Side-chain replacements in a minibinder against a bacterial universal stress protein

The target is a bacterial universal stress protein, one of a family associated with surviving adverse conditions.

Target sequence: MAEVEINKVIIPVDFSSVTNKVVDYATGVAEKLGAHVIFFHVVSDFKGYEMMLVHPSFNQMIEDLKKASKAKIEALVEDHKDLKKGAEGRVAVGDAVEEIIALAEAEKADMIIIGTHGTRGLEKILMGSTAEKVVKKAPCPVLTFNPFK

Starting binder, 67 residues: MTEEEKKEYKIKIDFLKKLLREVYKVMDKITVEAFLPTIKKHLHEEGVNPDKTIEKTAAEHEAEENN

Predicted starting complex, target first:
């Protein structure tokens, strides 16, 4: 009870220009902790746009986004195959915050390491809304990393 | 345009813009160009200049990549 062990770490990735910096930091931390890594990407389910999604061309585009996301996650896992406790990749479709929290609960993750800036990065002193909400809702400790410092 | 028509128009444009951003983020350049004709068609049907919208999204993506 008094001893803290960090054995499983979730690293959400959005494949932005800062993803490599976030991944480098987060896997460095996971290696020092002796933790297994789960790289995780959430493809938008476009909730609120259901009428648009019934068109066959949009459905095909969403399916292609899922396939491309899986390929990018698998490439990330391959690039980190030498981590002592290993890495795996997961892709979900949904709301990013909800899916990150759900994965942390389902996996009984010990930590989430998440970047504070993602898709834009233009306001380097502001935390992104995804990271802010994950910090507030996570069932485990969250380590935030600012890739611009 | 009525207020309801304005809301519906904004929703459609927001969806198409969000879709473009996700495509640029996840797919390689060749794959992005394979999907542009379909997106152009839908933007054109909504009365939006597809070339300007795509150019803006591409410029935003390129600016992000250079940061």
């Amino acid at each position: 009870m008094a001893e803290v062990e960090i054995n499983k770490v979730i690293i959400p990735v959005d494949f932005s220009s800062v993803t490599n910096k976030v991944v480098d930091y987060a896997t460095g931390v996971a290696e020092k902790l002796g933790a297994h890594v789960i790289f995780f990407h959430v493809v938008s389910d476009f909730k609120g746009y259901e009428m648009m999604l019934v068109h066959p061309s949009f459905n095909q585009m969403i399916e292609d986004l899922k396939k491309a996301s899986k390929a990018k996650i698998e490439a990330l896992v391959e690039d980190h195959k030498d981590l002592k406790k290993g890495a795996e990749g997961r892709v979900a479709v949904g709301d990013a915050v909800e899916e990150i929290i759900a994965l942390a609960e389902a996996e009984k993750a010990d930590m989430i390491i998440i970047g504070t800036h993602g898709t834009r990065g233009l306001e380097k002193i502001l935390m992104g809304s995804t990271a802010e909400k994950v910090v507030k809702k996570a069932p485990c400790p969250v380590l935030t990393f600012n890739p611009f410092k | 345009m009525t207020e309801e028509e304005k809301k519906e128009y904004k929703i459609k444009i927001d969806f198409l813009k969000k879709l473009l951003r996700e495509v640029y983020k996840v797919m390689d350049k060749i794959t992005v160009e394979a999907f542009l004709p379909t997106i152009k068609k839908h933007l054109h049907e909504e009365g939006v200049n597809p070339d300007k919208t795509i150019e803006k999204t591409a410029a935003e993506h390129e600016a992000e990549e250079n940061n």

The site includes the target's loop residues F46, Y49 and H55 and a largely nonpolar helical surface bearing M52, L53, F58, M61, L65 and A68. The binder faces it mainly with its first two helices. All structures and effects described here come from comparing computed models of the complex, not from measurement. Each mutant is made from the working design, the best so far, and judged against it.

The first mutant, H42A in the binder's second helix, has higher predicted affinity. Histidine lies against the target's H55 and F58 and hydrogen-bonds to S57. Alanine keeps only F58, which the binder's L43 now also reaches, while a few contacts elsewhere lapse. A small side chain may let the helix settle more comfortably. H42A enters the working design.

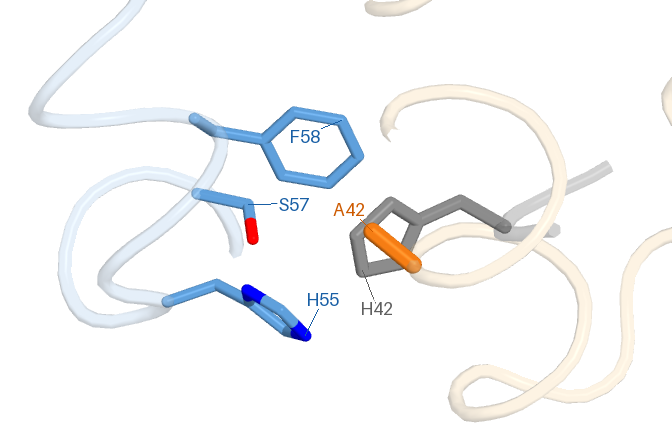
H42A beside target H55, S57 and F58, with the old side chain gray, the new one orange and target residues blue. In every panel, a dashed line is a polar contact in that particular model; only those that persist from model to model count as bonds in the text.

E46L, farther along that helix, makes predicted binding much weaker. The glutamate rests against the target's M52, but with leucine the binder cannot be placed reliably. A nonpolar neighbour on the target is evidently not reason enough for a nonpolar replacement.

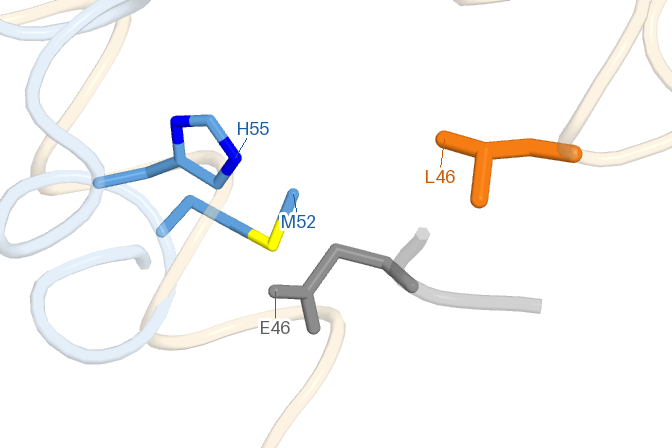
E46L, overlaid on the earlier design's pose, with target M52 and H55.

With D14R in the binder's first helix, predicted affinity is higher. Both side chains touch the target's Y49, so the contacts alone do not explain the gain. Removing a negative charge beside the aromatic ring may help. The replacement is carried forward.

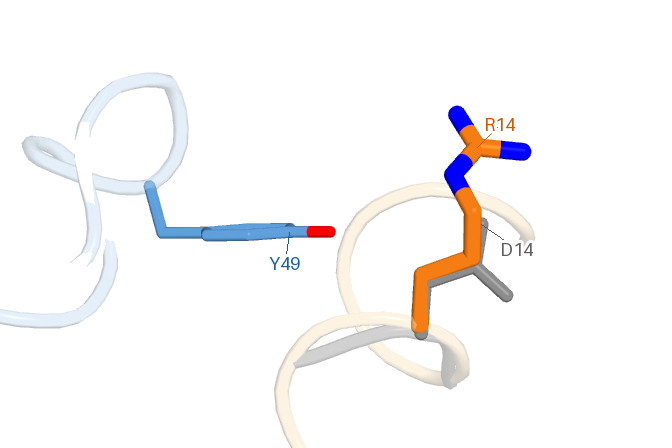
D14R next to target Y49.

Predicted binding is far weaker for F15L in the same helix. The binder's phenylalanine nestles among the target's F46, Y49, M52, L53 and F58, whereas leucine reaches only Y49. Although still hydrophobic, leucine probably lacks the size and flat shape to fill this pocket.

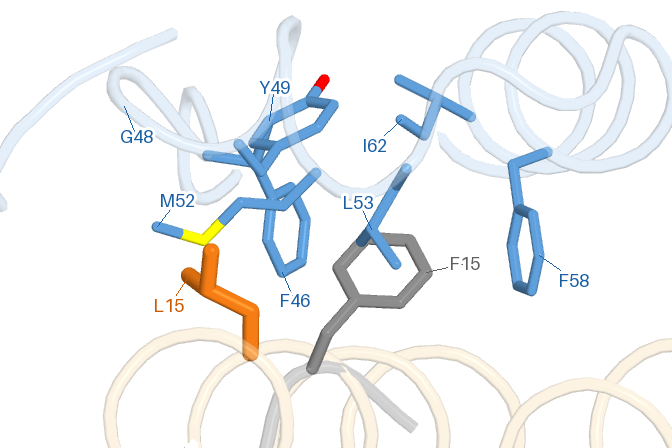
F15L among target F46, Y49, M52, L53 and F58.

R14E lowers predicted affinity. Glutamate still meets the target's Y49, and the contact with target M61 passes from the binder's T38 to its F35. Both acidic residues have now fared worse than arginine here, suggesting that negative charge is unwelcome.

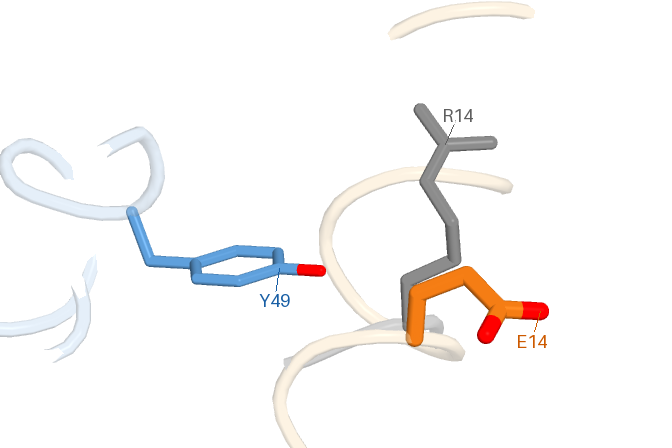
R14E alongside target Y49.

L19F, also in the first helix, gives much weaker predicted binding. Leucine sits against the target's F46 and F58, and the mutant has no dependable bound arrangement. Aromatic rings often pair well, but this space may be too tight for another.

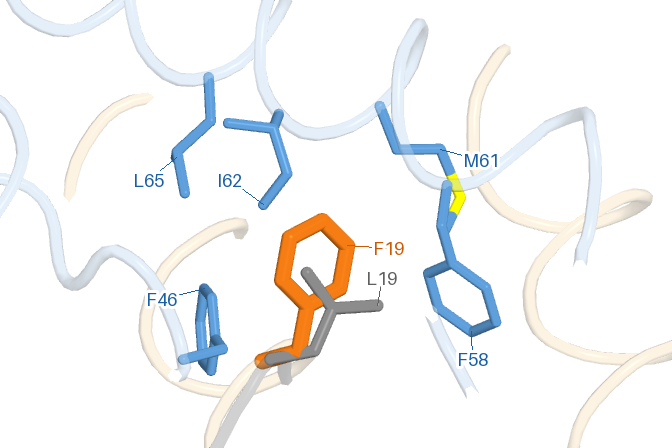
L19F with target F46, F58, M61, I62 and L65.

The charge reversal K18E leaves predicted affinity far lower. Either side chain contacts the target's F46 from the first helix, so no lost contact accounts for the drop. One possibility is electrostatic: the electron-rich faces of aromatic rings favor a positive neighbour over a negative one.

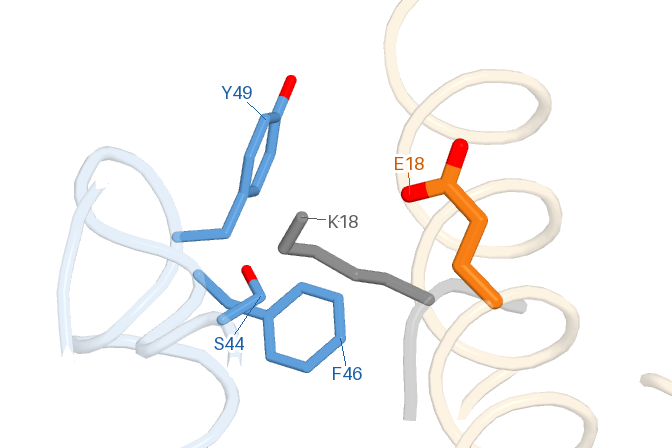
K18E near target S44, F46 and Y49.

M27R, in the loop after the first helix, weakens predicted binding. Methionine lies across the target's D64, L65 and A68, while arginine finds no lasting partner, even with that aspartate nearby. A new salt bridge from binder D28 to target K72 apparently cannot repay the lost packing.

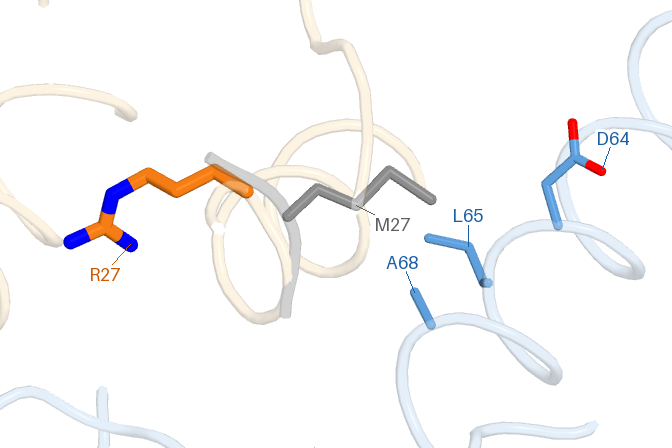
M27R facing target D64, L65 and A68.

For V26E, at the end of the first helix, predicted affinity is much lower. Valine tucks against the target's F15, A68, S69 and K72, and with glutamate the binder's placement becomes uncertain. The cost of partly burying a charge is a likely cause.

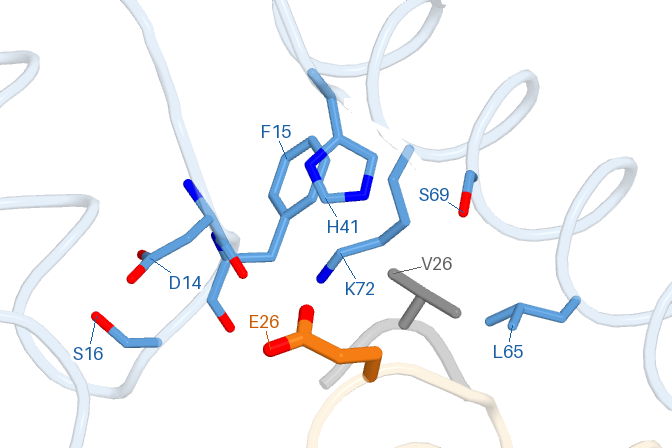
V26E, overlaid on the earlier design's pose, with target residues including F15, L65, S69 and K72.

Next door, K25Y makes predicted binding far weaker. Lysine touches the target's F15; tyrosine instead meets the target's S16 and T119 and has a backbone hydrogen bond to K72. Meanwhile binder V26 loses target F15 and K72, and binder V23 loses target L65. The ring seems to gain its contacts at its neighbours' expense.

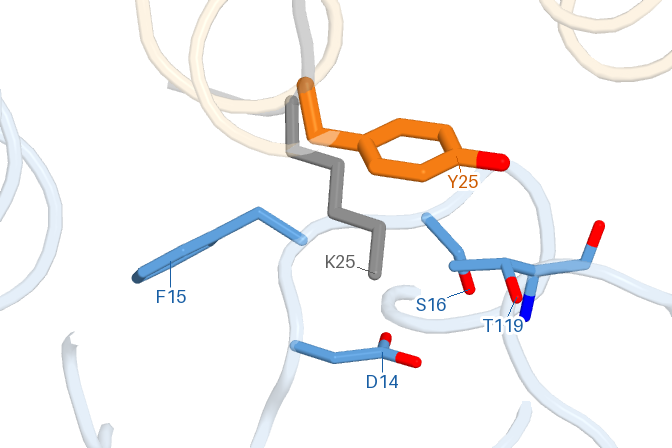
K25Y by target D14, F15, S16 and T119.

Predicted affinity is lower with E46G. In the working design this glutamate leans on the target's H55, whereas glycine holds no consistent contact. Glycine also tends to destabilize helices, and either effect could outweigh the contacts that binder L19 and F35 gain with target M61.

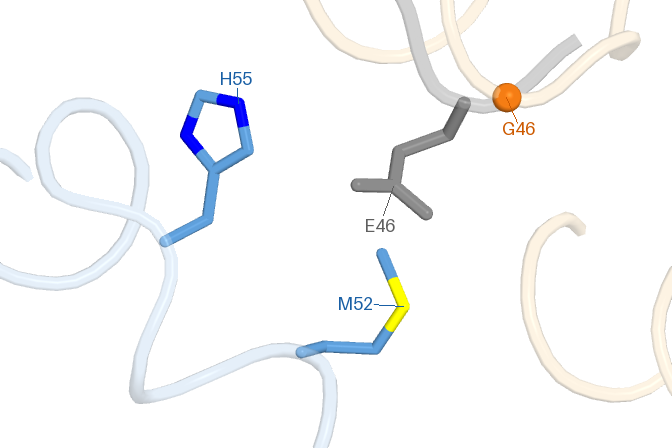
E46G close to target M52 and H55.

K18M results in much weaker predicted binding. Methionine keeps the target's F46 and adds Y49, and packing on target M61 grows, though binder E46 loses target H55. More contacts need not mean a better interface. Since glutamate and methionine both do badly, lysine's positive charge probably matters.

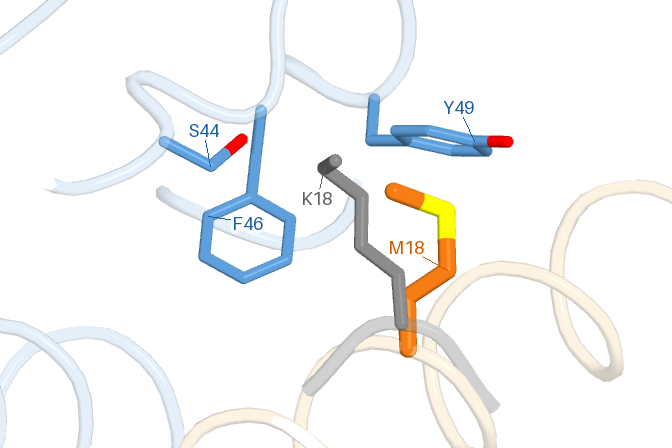
K18M with target S44, F46 and Y49.

L43M, in the second helix, gives higher predicted affinity. Like leucine, methionine rests on the target's F58, and the binder's E46 now touches target M52 again. The flexible, unbranched chain may adapt better to this surface. L43M joins H42A and D14R in the working design.

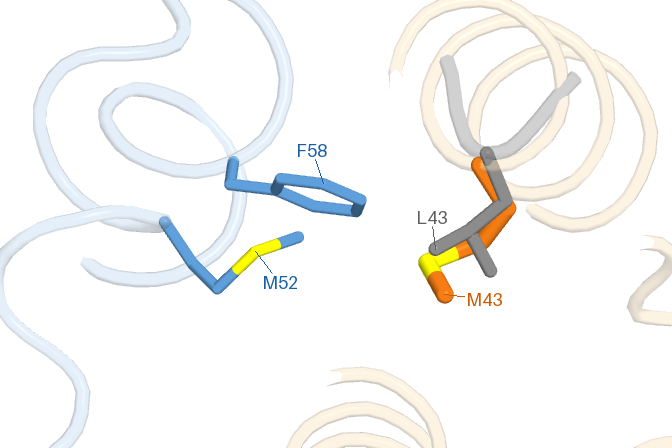
L43M beside target M52 and F58.

Back in the first helix, E22A sharply lowers predicted affinity. Alanine retains the contact with the target's L65, but the binder shifts: its V26 leaves target S69, its M43 leaves target F58, and its E45 loses a hydrogen bond to target H55. The longer glutamate may help set the binder's overall position.

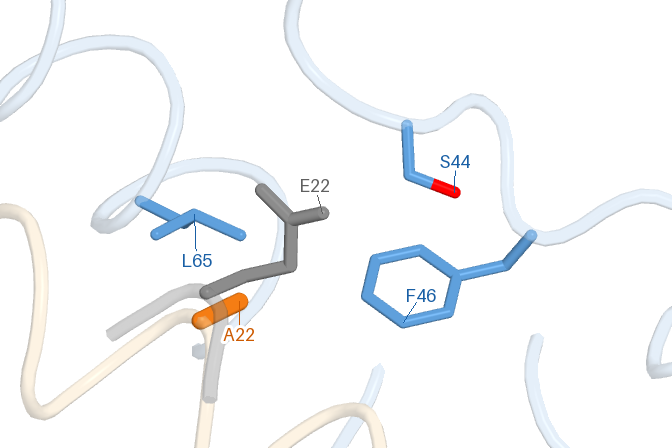
E22A near target S44, F46 and L65.

R14M leaves predicted binding about the same. Methionine lies against the target's Y49 as arginine does, which suggests that avoiding an acid matters more here than supplying a positive charge. The working design keeps arginine.

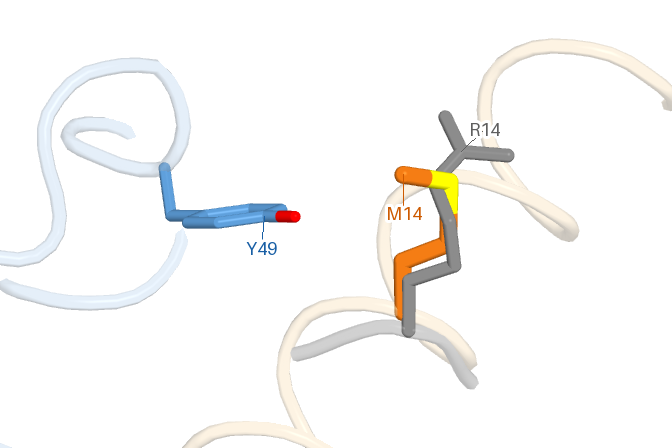
R14M next to target Y49.

With F15Y, predicted affinity is far lower. Tyrosine adds only a hydroxyl, yet the model no longer settles on a bound position. The pocket lined by the target's F46, Y49, M52, L53 and F58 may offer that group neither room nor a hydrogen-bond partner.

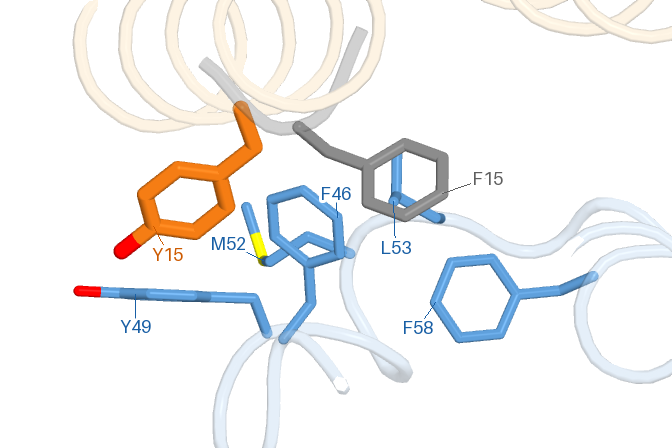
F15Y amid target F46, Y49, M52, L53 and F58.

The A42L mutant shows weaker predicted binding. Alanine now touches the target's H55 and F58. Leucine trades H55 for S57, and the hydrogen bond from binder E45 to target H55 disappears. With histidine and leucine both behind alanine, this position appears to have little room.

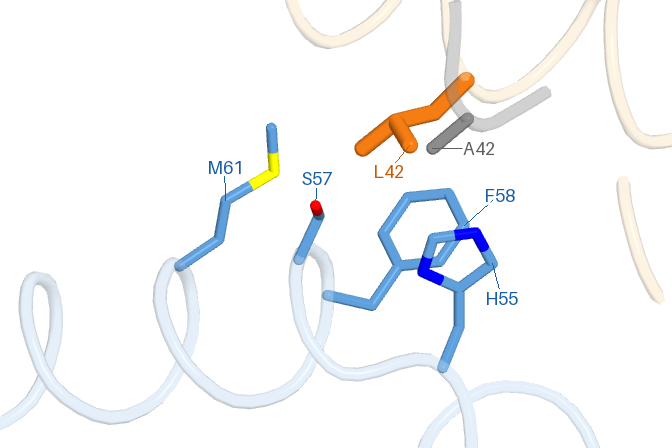
A42L with target H55, S57, F58 and M61.

F15N makes predicted affinity much lower. Phenylalanine spans the pocket from the target's F46 to F58, while asparagine yields no trustworthy model of the complex. Together with leucine and tyrosine, this small polar residue points to a need for both the shape and the nonpolar character of phenylalanine.

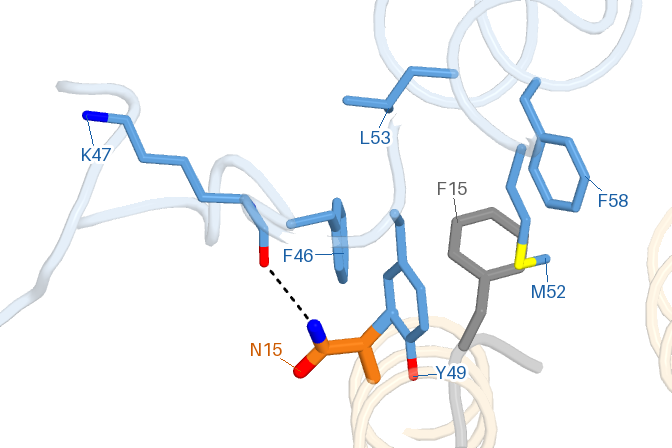
F15N among target F46, Y49, M52, L53 and F58.

The best design overall is D14R+H42A+L43M, with a confidently modelled interface and much stronger predicted binding than the start.

Final sequence: MTEEEKKEYKIKIRFLKKLLREVYKVMDKITVEAFLPTIKKAMHEEGVNPDKTIEKTAAEHEAEENN

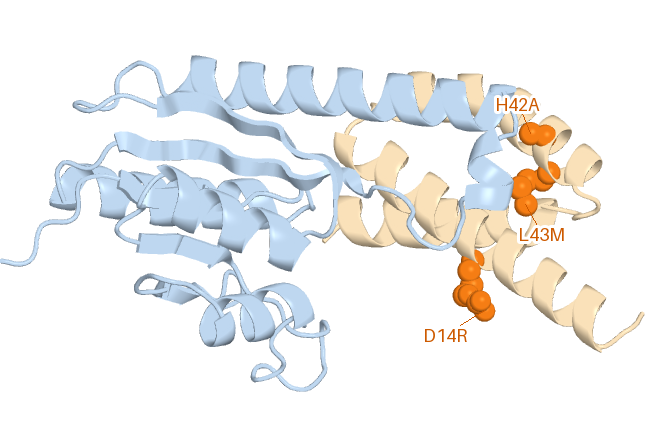
The final complex, with the target pale blue, the binder pale orange and the side chains that differ from the start as orange spheres.

Against this target, the predictions favor a first helix with closely fitted nonpolar side chains: phenylalanine at binder position 15 in the pocket of aromatic and aliphatic residues, leucine at 19 against target F46 and F58, and valine at 26 by target A68 and S69. Methionine at 27 extends that packing over target L65. Charged residues count too, with lysine preferred at binder positions 18 and 25 and glutamate at 22. Position 14, beside target Y49, accepts arginine or methionine.

On the second helix, the predictions favor a small alanine at 42 and a flexible methionine at 43, both against target F58, and glutamate at 46 near target M52 and H55. They argue against acids at binder positions 14, 18 and 26, arginine at 27, bulkier side chains at 19, 25 and 42, and giving up the charged residues at 18, 22 and 46. At position 15, even close relatives of phenylalanine carry a large predicted cost.